The binder covers a largely helical patch on the UPF0122 protein QP433_04025 from Facklamia hominis, where two stretches far apart in sequence present aromatic and aliphatic side chains alongside acidic ones. Nothing here has been measured: all structures and effects on binding are a model's predictions.

Target sequence: MTLEKTVYMNKLLSFYQDLLTEKQQAIMRDYYEEDYSLAEISQNQGISRQGVHDHVRRSEQALLELESVLHLAQKSDQRLANYRHLESIIDRPTEASHLLKQLIQEEMNL

Starting minibinder, 86 residues: SRRRRRRNVALDFFRGLLADDDDLAASYRAFAASGEGAVSEEDARRFVDAFARRTGEPLDDADRERVAALYRIFVRRLREEEERRQ

Backbone model:
């Protein structure tokens, strides 16, 4: 598993994890947020190591399918890029630049 | 940051569709009240039309089918979330 895949899956989880079952959400938090081994997740969730691997794989596929249809993460990235572009062309600090910082923070859920 | 609360972005997106489309909202309320797990093709089509209007993008036939299939997931999850809040 590469760092790029881990970053992307965490992004998709931030948009879509509520559409996964509670069991899948717990396993994916252990795997992608807590970085537990399959053995540790197996113990935490009370299922076999193969069961953990199968749940992770199915949840990854579900996240990819959701994004391929809904594009919520892609559209959020587009808005963020537009906000940052507008901020970069403002020639001095203004109320507009302050508002853009707020919009950027809201889009990043910070 | 561990803000304690997870994001509900996908459910909030769907709530927005319901807020903007009275026919879709009525279809969801009928589904939620029925207790059945089945969604009619007409209800799924209403969702697809509302989705296309909200996003402003035309959908080809393959995309319309994929969006229609997601309606079942959305209504089940939203109903579960509303029951949890009661």
């Amino acid at each position: 598993m590469t760092l790029e895949k881990t970053v992307y899956m965490n992004k998709l989880l931030s948009f879509y994890q509520d559409l996964l079952t509670e069991k899948q959400q717990a396993i994916m938090r252990d795997y992608y947020e807590e970085d537990y081994s399959l053995a540790e997740i197996s113990q935490n969730q009370g299922i076999s190591r193969q069961g953990v691997h199968d749940h992770v794989r199915r949840s990854e596929q579900a996240l990819l399918e959701l994004e391929s249809v809904l594009h919520l993460a892609q559209k959020s990235d587009q808005r963020l890029a537009n906000y940052r572009h507008l901020e970069s062309i403002i020639d001095r600090p203004t109320e507009a630049s302050h508002l853009l910082k707020q919009l950027i923070q809201e889009e990043m859920n910070l | 940051s561990r803000r304690r609360r997870r994001r509900n972005v996908a459910l909030d997106f769907f709530r927005g569709l319901l807020a903007d489309d009275d026919d879709l909202a009525a279809s969801y309320r009928a589904f939620a009240a029925s207790g059945e797990g089945a969604v009619s093709e007409e209800d799924a089509r209403r969702f697809v039309d509302a989705f296309a209007r909200r996003t402003g993008e035309p959908l080809d036939d393959a995309d319309r089918e994929r969006v229609a299939a997601l309606y079942r997931i959305f209504v089940r999850r939203l109903r579960e979330e509303e029951e949890r809040r009661q």

At the start, the binder's first helix and the loop before it meet target Phe15, Tyr16, Asp18, Leu19 and Leu72. Helix 3 reaches target Leu70, and helix 4 lies across target Asp18, Leu19 and the stretch from Glu65 to Leu70. Each variant is made from the best design so far, the incumbent, and compared with it.

A10V enlarges binder Ala10, a helix 1 residue that sits against target Tyr16 and Leu19 and shares a backbone hydrogen bond with target Phe15. The edit is expected to lower affinity for the target and is dropped. The variant cannot be placed reliably, perhaps because a branched side chain crowds a spot where the two backbones come close.

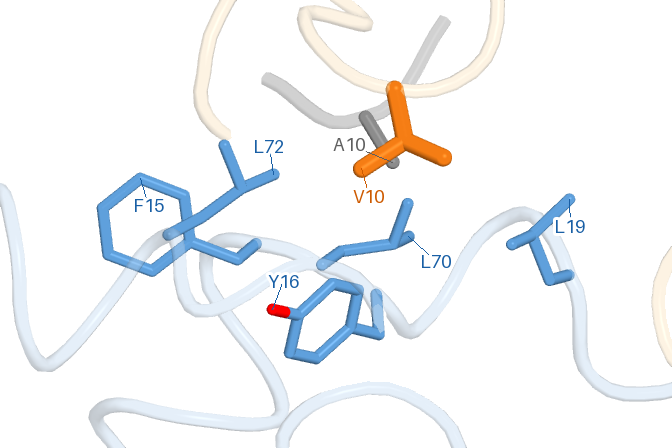
A10V, with the old side chain gray, the new one orange, and target Phe15, Tyr16, Leu19, Leu70 and Leu72 blue. Throughout, dashed lines are the polar contacts of just the one model drawn; the text counts only contacts that most of the models share.

F31Y adds a hydroxyl to binder Phe31 in helix 2, which has no lasting contact with the target. The predicted effect is a looser hold, so Phe31 stays. No dependable bound arrangement emerges. The contacts do not explain this, though an effect on the binder's own fold is possible.

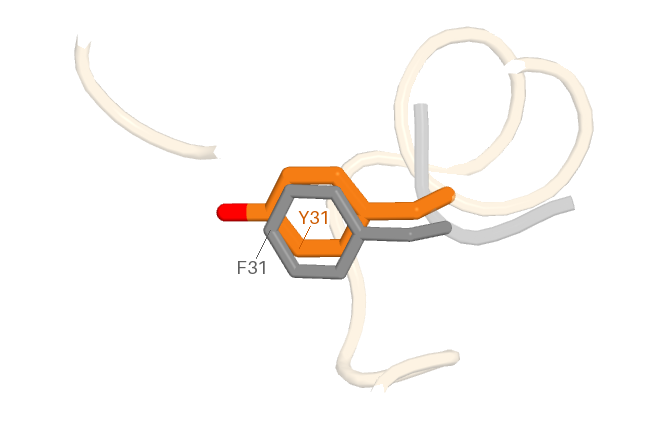
F31Y laid onto the earlier design's pose, with no target residue near enough to draw.

N8D+V9I+A30R alters binder Asn8, in the loop beside target Asp18; binder Val9, in helix 1 against target Phe15; and binder Ala30, off the interface in helix 2. In the model, the combination seems to diminish affinity greatly, and it is discarded. Its position on the target is uncertain. Repulsion between the new aspartate and target Asp18 is plausible, but the edits cannot be judged separately.

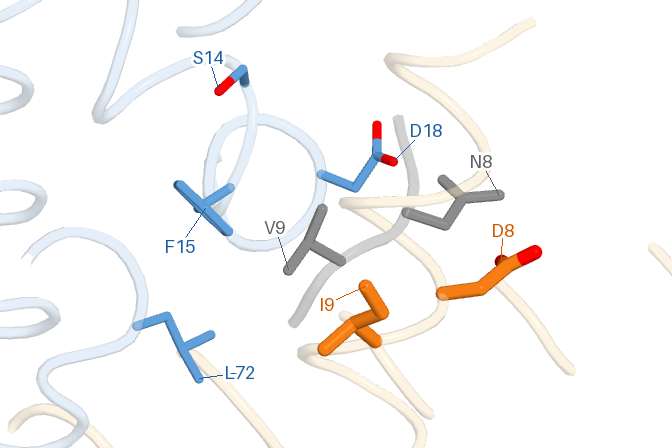
V9I and N8D with target Ser14, Phe15, Asp18 and Leu72.

D23E+L70V+R77V changes binder Asp23, off the interface in helix 2, and two helix 4 residues. Binder Leu70 touches target Leu66, Val69 and Leu70, while binder Arg77 touches target Leu19 and hydrogen-bonds to the backbone of target Asp18. Our model suggests that the set enhances recognition of the target, and it becomes the incumbent.

Both valines keep their predecessors' nonpolar partners, the bond to target Asp18 goes, and binder Glu23 remains out of contact. The binder shifts, bringing its Leu11 onto target Leu19, while its Phe13 and Phe51 leave target Leu72 and Leu70, respectively, and its Arg66 loses a hydrogen bond to target Ser68. Shorter side chains may let helix 4 settle better, although no single edit can take the credit.

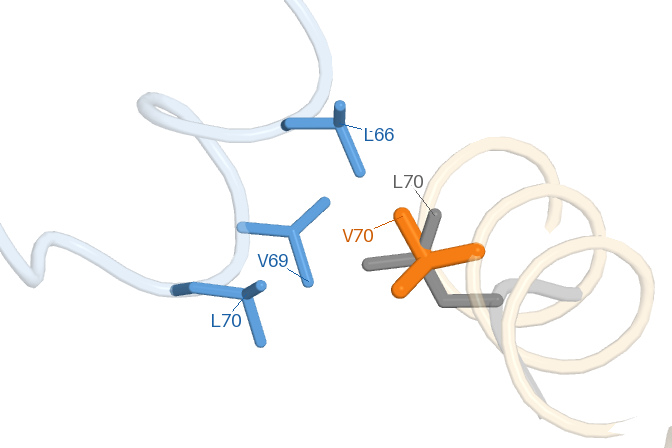
The binder's L70V edit with target Leu66, Val69 and Leu70.

R6K+V70L+F74M restores leucine at binder position 70, facing target Leu66, Val69 and Leu70. It also replaces binder Arg6, a loop residue touching target Ser14 and Phe15 and hydrogen-bonded to the target's Glu107 backbone, and binder Phe74, in helix 4 against target Leu19 and Leu70. If these edits are made, binding is predicted to be far poorer, so none is kept. The model finds no convincing placement. Losing both the arginine's reach and the aromatic ring could contribute, as could the added bulk at position 70.

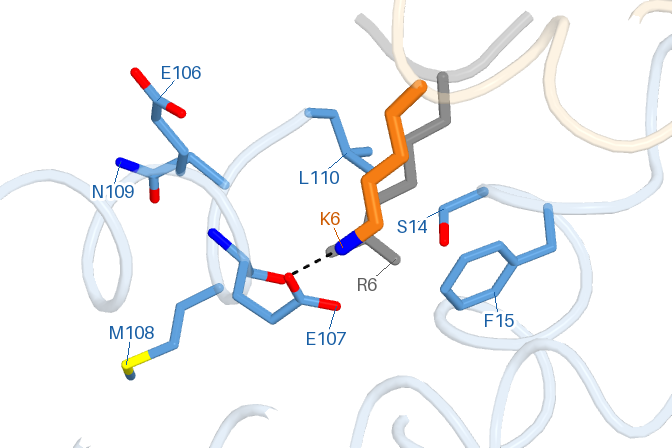
R6K with target Ser14, Phe15 and Glu106 through Leu110.

A10E+R66T+V67E replaces binder Ala10, against target Tyr16 and Leu19, and two neighbours in binder helix 4: Arg66, now only grazing target Ser68 and Val69, and Val67, resting on target Val69. Binding-wise, the variant is predicted to be severely impaired, and the incumbent stands. With no trustworthy complex to inspect, a reasonable guess is that the glutamates put charge against nonpolar surface, where shedding water is costly.

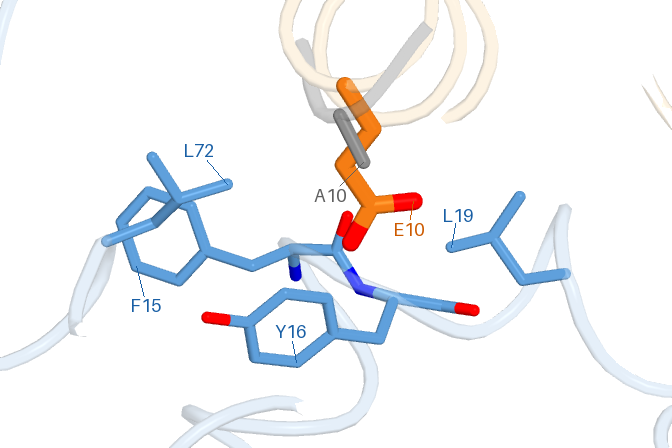
A10E laid onto the earlier design's pose, with target Phe15, Tyr16, Leu19 and Leu72.

V9P puts proline at the start of binder helix 1, where Val9 touches target Phe15 and Leu72. This edit is expected to raise affinity substantially and is carried forward. Pro9 keeps only the contact with target Phe15, but the binder shifts and recovers earlier interactions: its Ala10 bonds to the backbone of target Phe15, its Phe13 meets target Leu72, and its Phe51 meets target Leu70. Proline restricts the backbone and suits a helix's first turn, so it may hold this segment in a shape that fits the target.

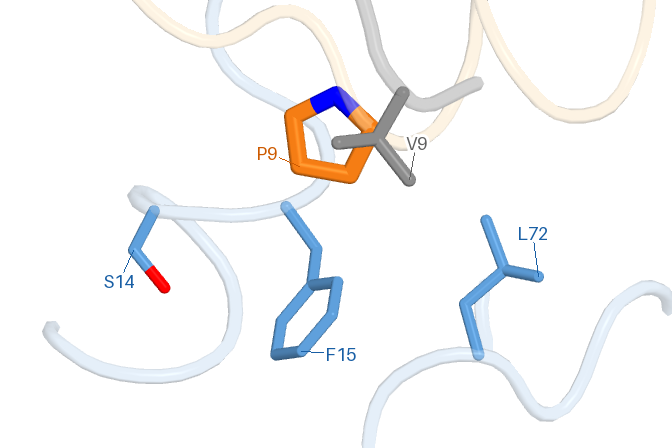
V9P with target Ser14, Phe15 and Leu72.

R7I+P9L+A10M edits binder Arg7, a loop residue brushing target Asp18 and Asn109, along with binder Pro9 and Ala10, which together cover target Phe15, Tyr16 and Leu19. The computed effect is a far looser hold, and the variant is set aside. Its binding geometry is unresolved. Losing proline's rigidity and crowding the alanine site are both plausible causes.

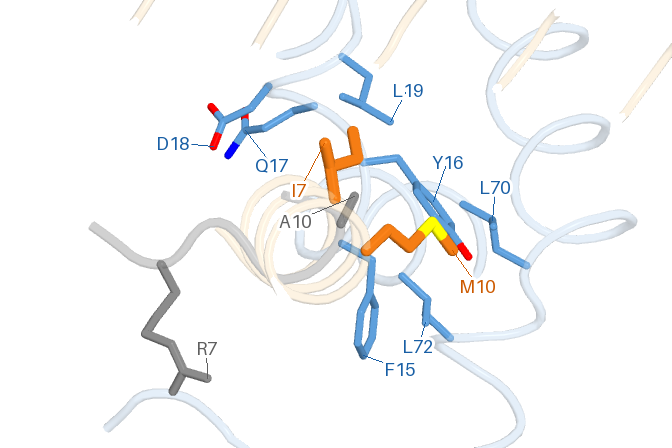
A10M and R7I laid onto the earlier design's pose, with target Phe15 through Leu19, Leu70 and Leu72.

R66K swaps one positive side chain for another in helix 4. In this incumbent, binder Arg66 forms a salt bridge with target Glu65, hydrogen-bonds to target Ser68 and lies against target Val69. The swap seems to diminish modelled affinity, so arginine stays. Lys66 merely touches target Glu65, suggesting that charge alone cannot replace the broad guanidinium group with its several hydrogen-bond donors.

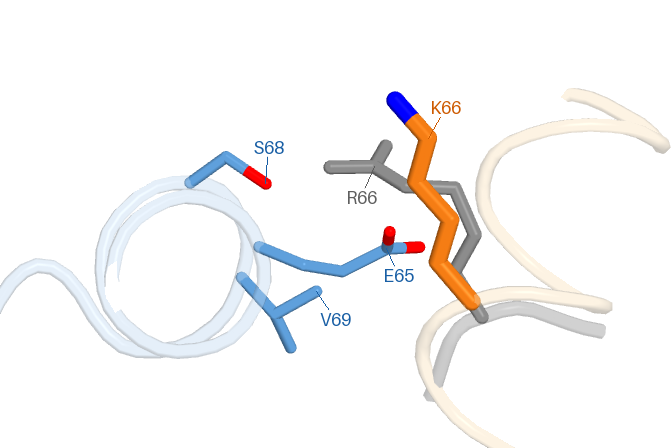
R66K with target Glu65, Ser68 and Val69.

N8S shortens binder Asn8, the loop residue resting against target Asp18. Our model suggests that it enhances recognition of the target, and the variant becomes the incumbent. Ser8 keeps the contact and adds a hydrogen bond to target Asp18. That bond probably accounts for the gain, since a small hydroxyl side chain is a good partner for a nearby carboxylate.

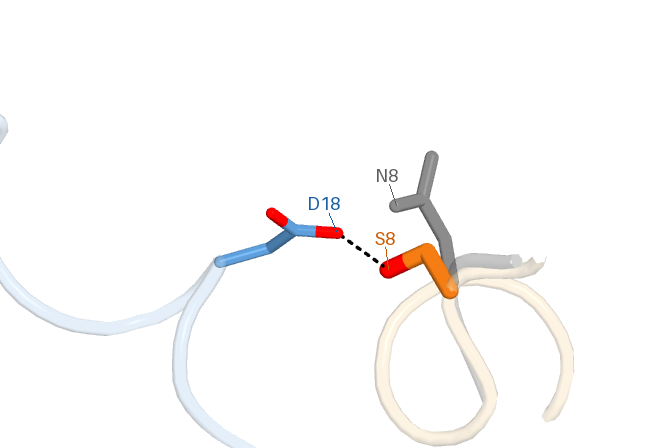
N8S with target Asp18.

R6K+F14L+R66K changes binder Arg6, now salt-bridged to target Asp18; binder Phe14, in helix 1 without a consistent target partner; and binder Arg66, now touching only target Val69. With these edits, predicted binding is poorer, and they are not retained. Lys6 loses the salt bridge, while Lys66 stays on target Val69. Binder Leu14 reaches target Leu19, but binder Phe74 leaves target Leu19 and Leu70. The new contact apparently does not offset the losses.

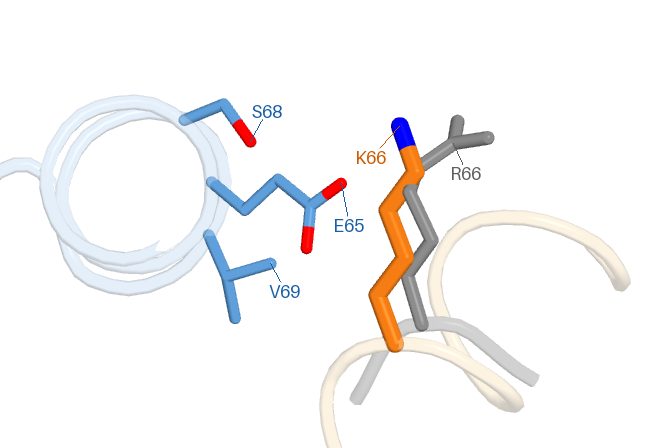
R66K, from R6K+F14L+R66K, with target Glu65, Ser68 and Val69.

R6K+L11Y+R66K combines the same lysine swaps with an edit to binder Leu11, which sits in helix 1 against target Leu19. Binding-wise, this variant is computed to be badly impaired and is dropped. Binder Lys6 only skims target Asp18, Tyr11 meets that aspartate instead of target Leu19, and Lys66 stays on target Val69. As the binder shifts, its Ser8 rearranges its hydrogen bonds and its Val70 and Phe74 both lose target Leu70. The bulky tyrosine may drive the movement, but it is not tested alone.

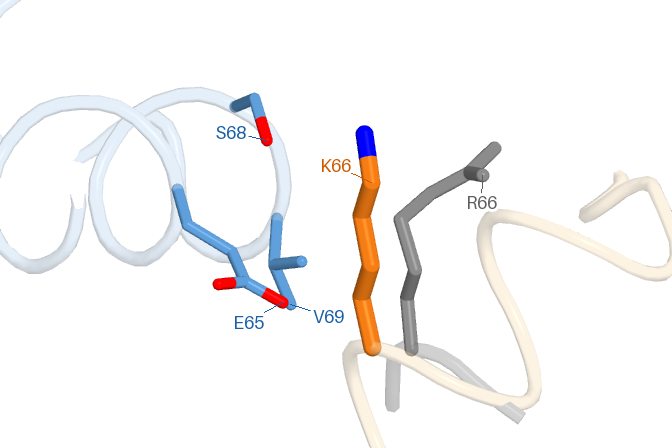
R66K, from R6K+L11Y+R66K, with target Glu65, Ser68 and Val69.

A38E places a negative charge at binder Ala38, a loop residue outside the interface. It is expected to leave affinity about the same, and the incumbent is retained. Glu38 also finds no regular partner on the target, which probably explains the tolerance.

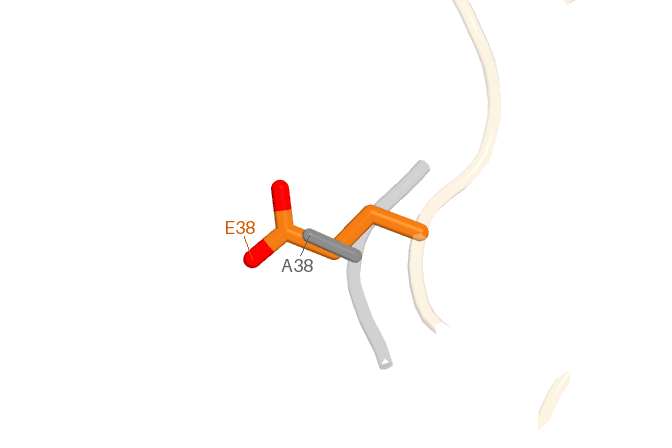
A38E, with no target residue near enough to draw.

L18I+F51Y+R66K alters binder Leu18, off the interface in helix 1; binder Phe51, in helix 3 against target Val69 and Leu70; and binder Arg66, on target Val69. The predicted hold on the target is much looser, and the set is discarded. Ile18 stays out of contact and Lys66 keeps its partner. Tyr51 still touches target Leu70 but trades its nonpolar contact with target Val69 for a hydrogen bond to that residue's backbone. A hydroxyl may be costly in this oily spot, though the contacts do not clearly explain so large a drop.

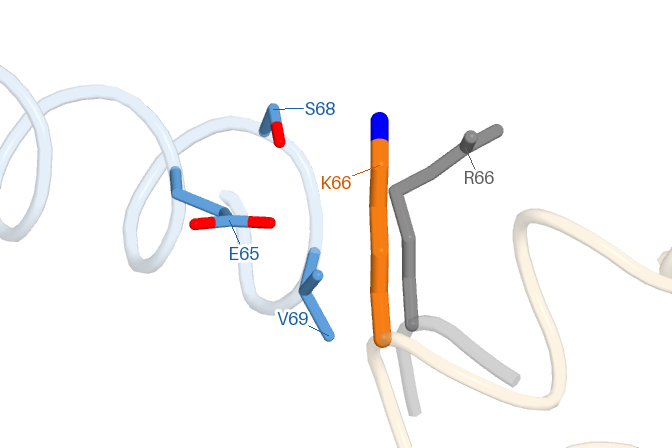
R66K, from L18I+F51Y+R66K, with target Glu65, Ser68 and Val69.

F74M, now on its own, replaces the ring in binder helix 4 that spans target Leu19 and Leu70. It seems to diminish computed affinity, so Phe74 remains. Met74 touches only target Leu19, and binder Leu11 loses its contact with that leucine. The rigid ring probably bridges the two target stretches and supports its neighbours better than a flexible chain can.

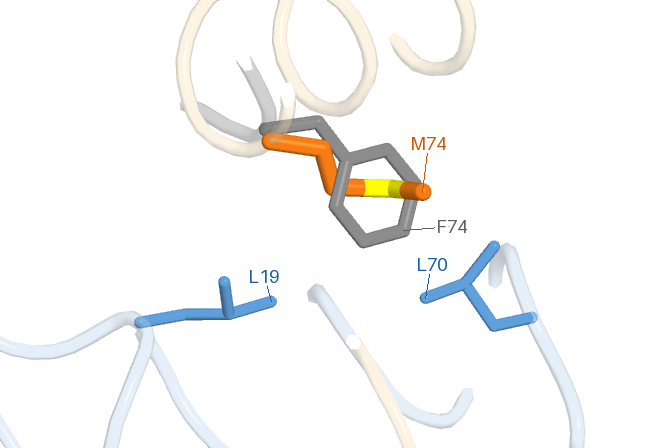
F74M with target Leu19 and Leu70.

R66M removes the charge from binder Arg66, which lies against target Val69. Our model suggests that it strongly hinders recognition of the target, and it is not adopted. Met66 touches the same valine, so the contacts do not account for the result. Arginine may supply an attraction to nearby target Glu65 that lysine reproduces only partly and methionine cannot offer.

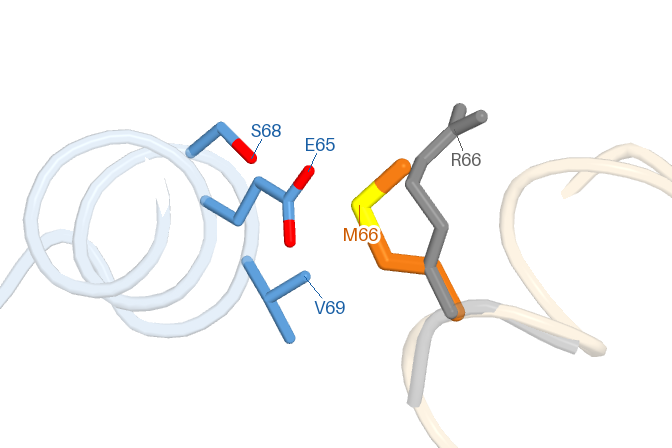
R66M with target Glu65, Ser68 and Val69.

R6E+L11A+V67A reverses the charge of binder Arg6, the salt-bridge partner of target Asp18, and trims binder Leu11 and Val67, which touch target Leu19 and Val69, respectively. If these edits are made, binding is expected to be far poorer, and the incumbent stands. The model cannot settle on a bound position. Charge repulsion and reduced nonpolar contact probably combine, in unknown proportions.

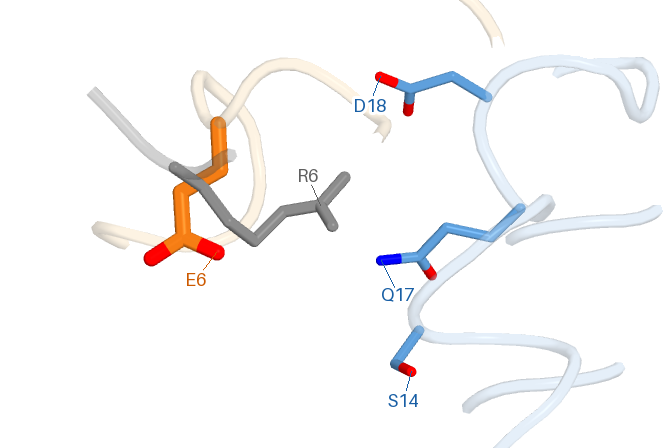
R6E with target Ser14, Gln17 and Asp18.

The best design overall carries N8S+V9P+D23E+L70V+R77V. It is predicted to bind far better than the starting design, and its interface is modelled with confidence.

Final sequence: SRRRRRRSPALDFFRGLLADDDELAASYRAFAASGEGAVSEEDARRFVDAFARRTGEPLDDADRERVAAVYRIFVRVLREEEERRQ

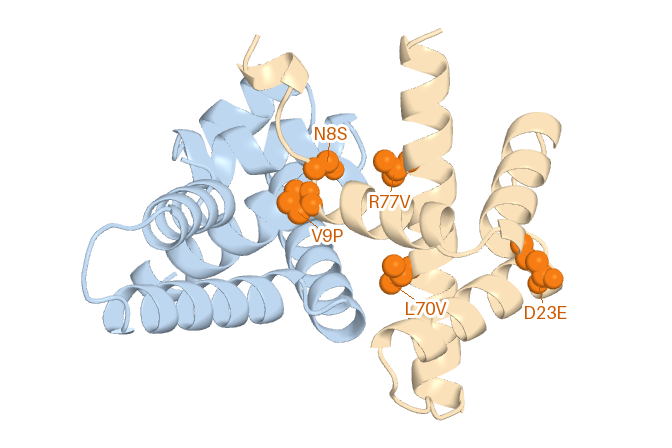
The whole final complex, with the target pale blue, the binder pale orange, and side chains that differ from the start as orange spheres.

The predictions favor a binder that covers the target's nonpolar patch closely and meets its acidic edges with polar or positive groups. Around target Phe15 and Tyr16, they favor a rigid proline at binder position 9 and a small alanine at 10, whose backbone bonds to the target. Target Asp18 is best served by binder Ser8 and, on evidence from combined edits only, binder Arg6.

Target Leu19 is covered by binder Leu11, Ile73 and Val77, while target Leu66, Val69, Leu70 and Leu72 are covered collectively by binder Phe13, Phe51, Val67 and Val70. The ring of binder Phe74 links these two groups and is preferred to methionine. The compact valines at binder positions 70 and 77 are favored as part of a set, and at binder position 66, near target Glu65, arginine is preferred to both lysine and methionine.

The predictions argue against enlarging binder Ala10 and, less directly, against acidic residues facing target Asp18 or the nonpolar patch, and tyrosine at binder positions 11 and 51. Positions outside the interface also need care: the binder's loop tolerates A38E, but F31Y in helix 2 lowers predicted affinity.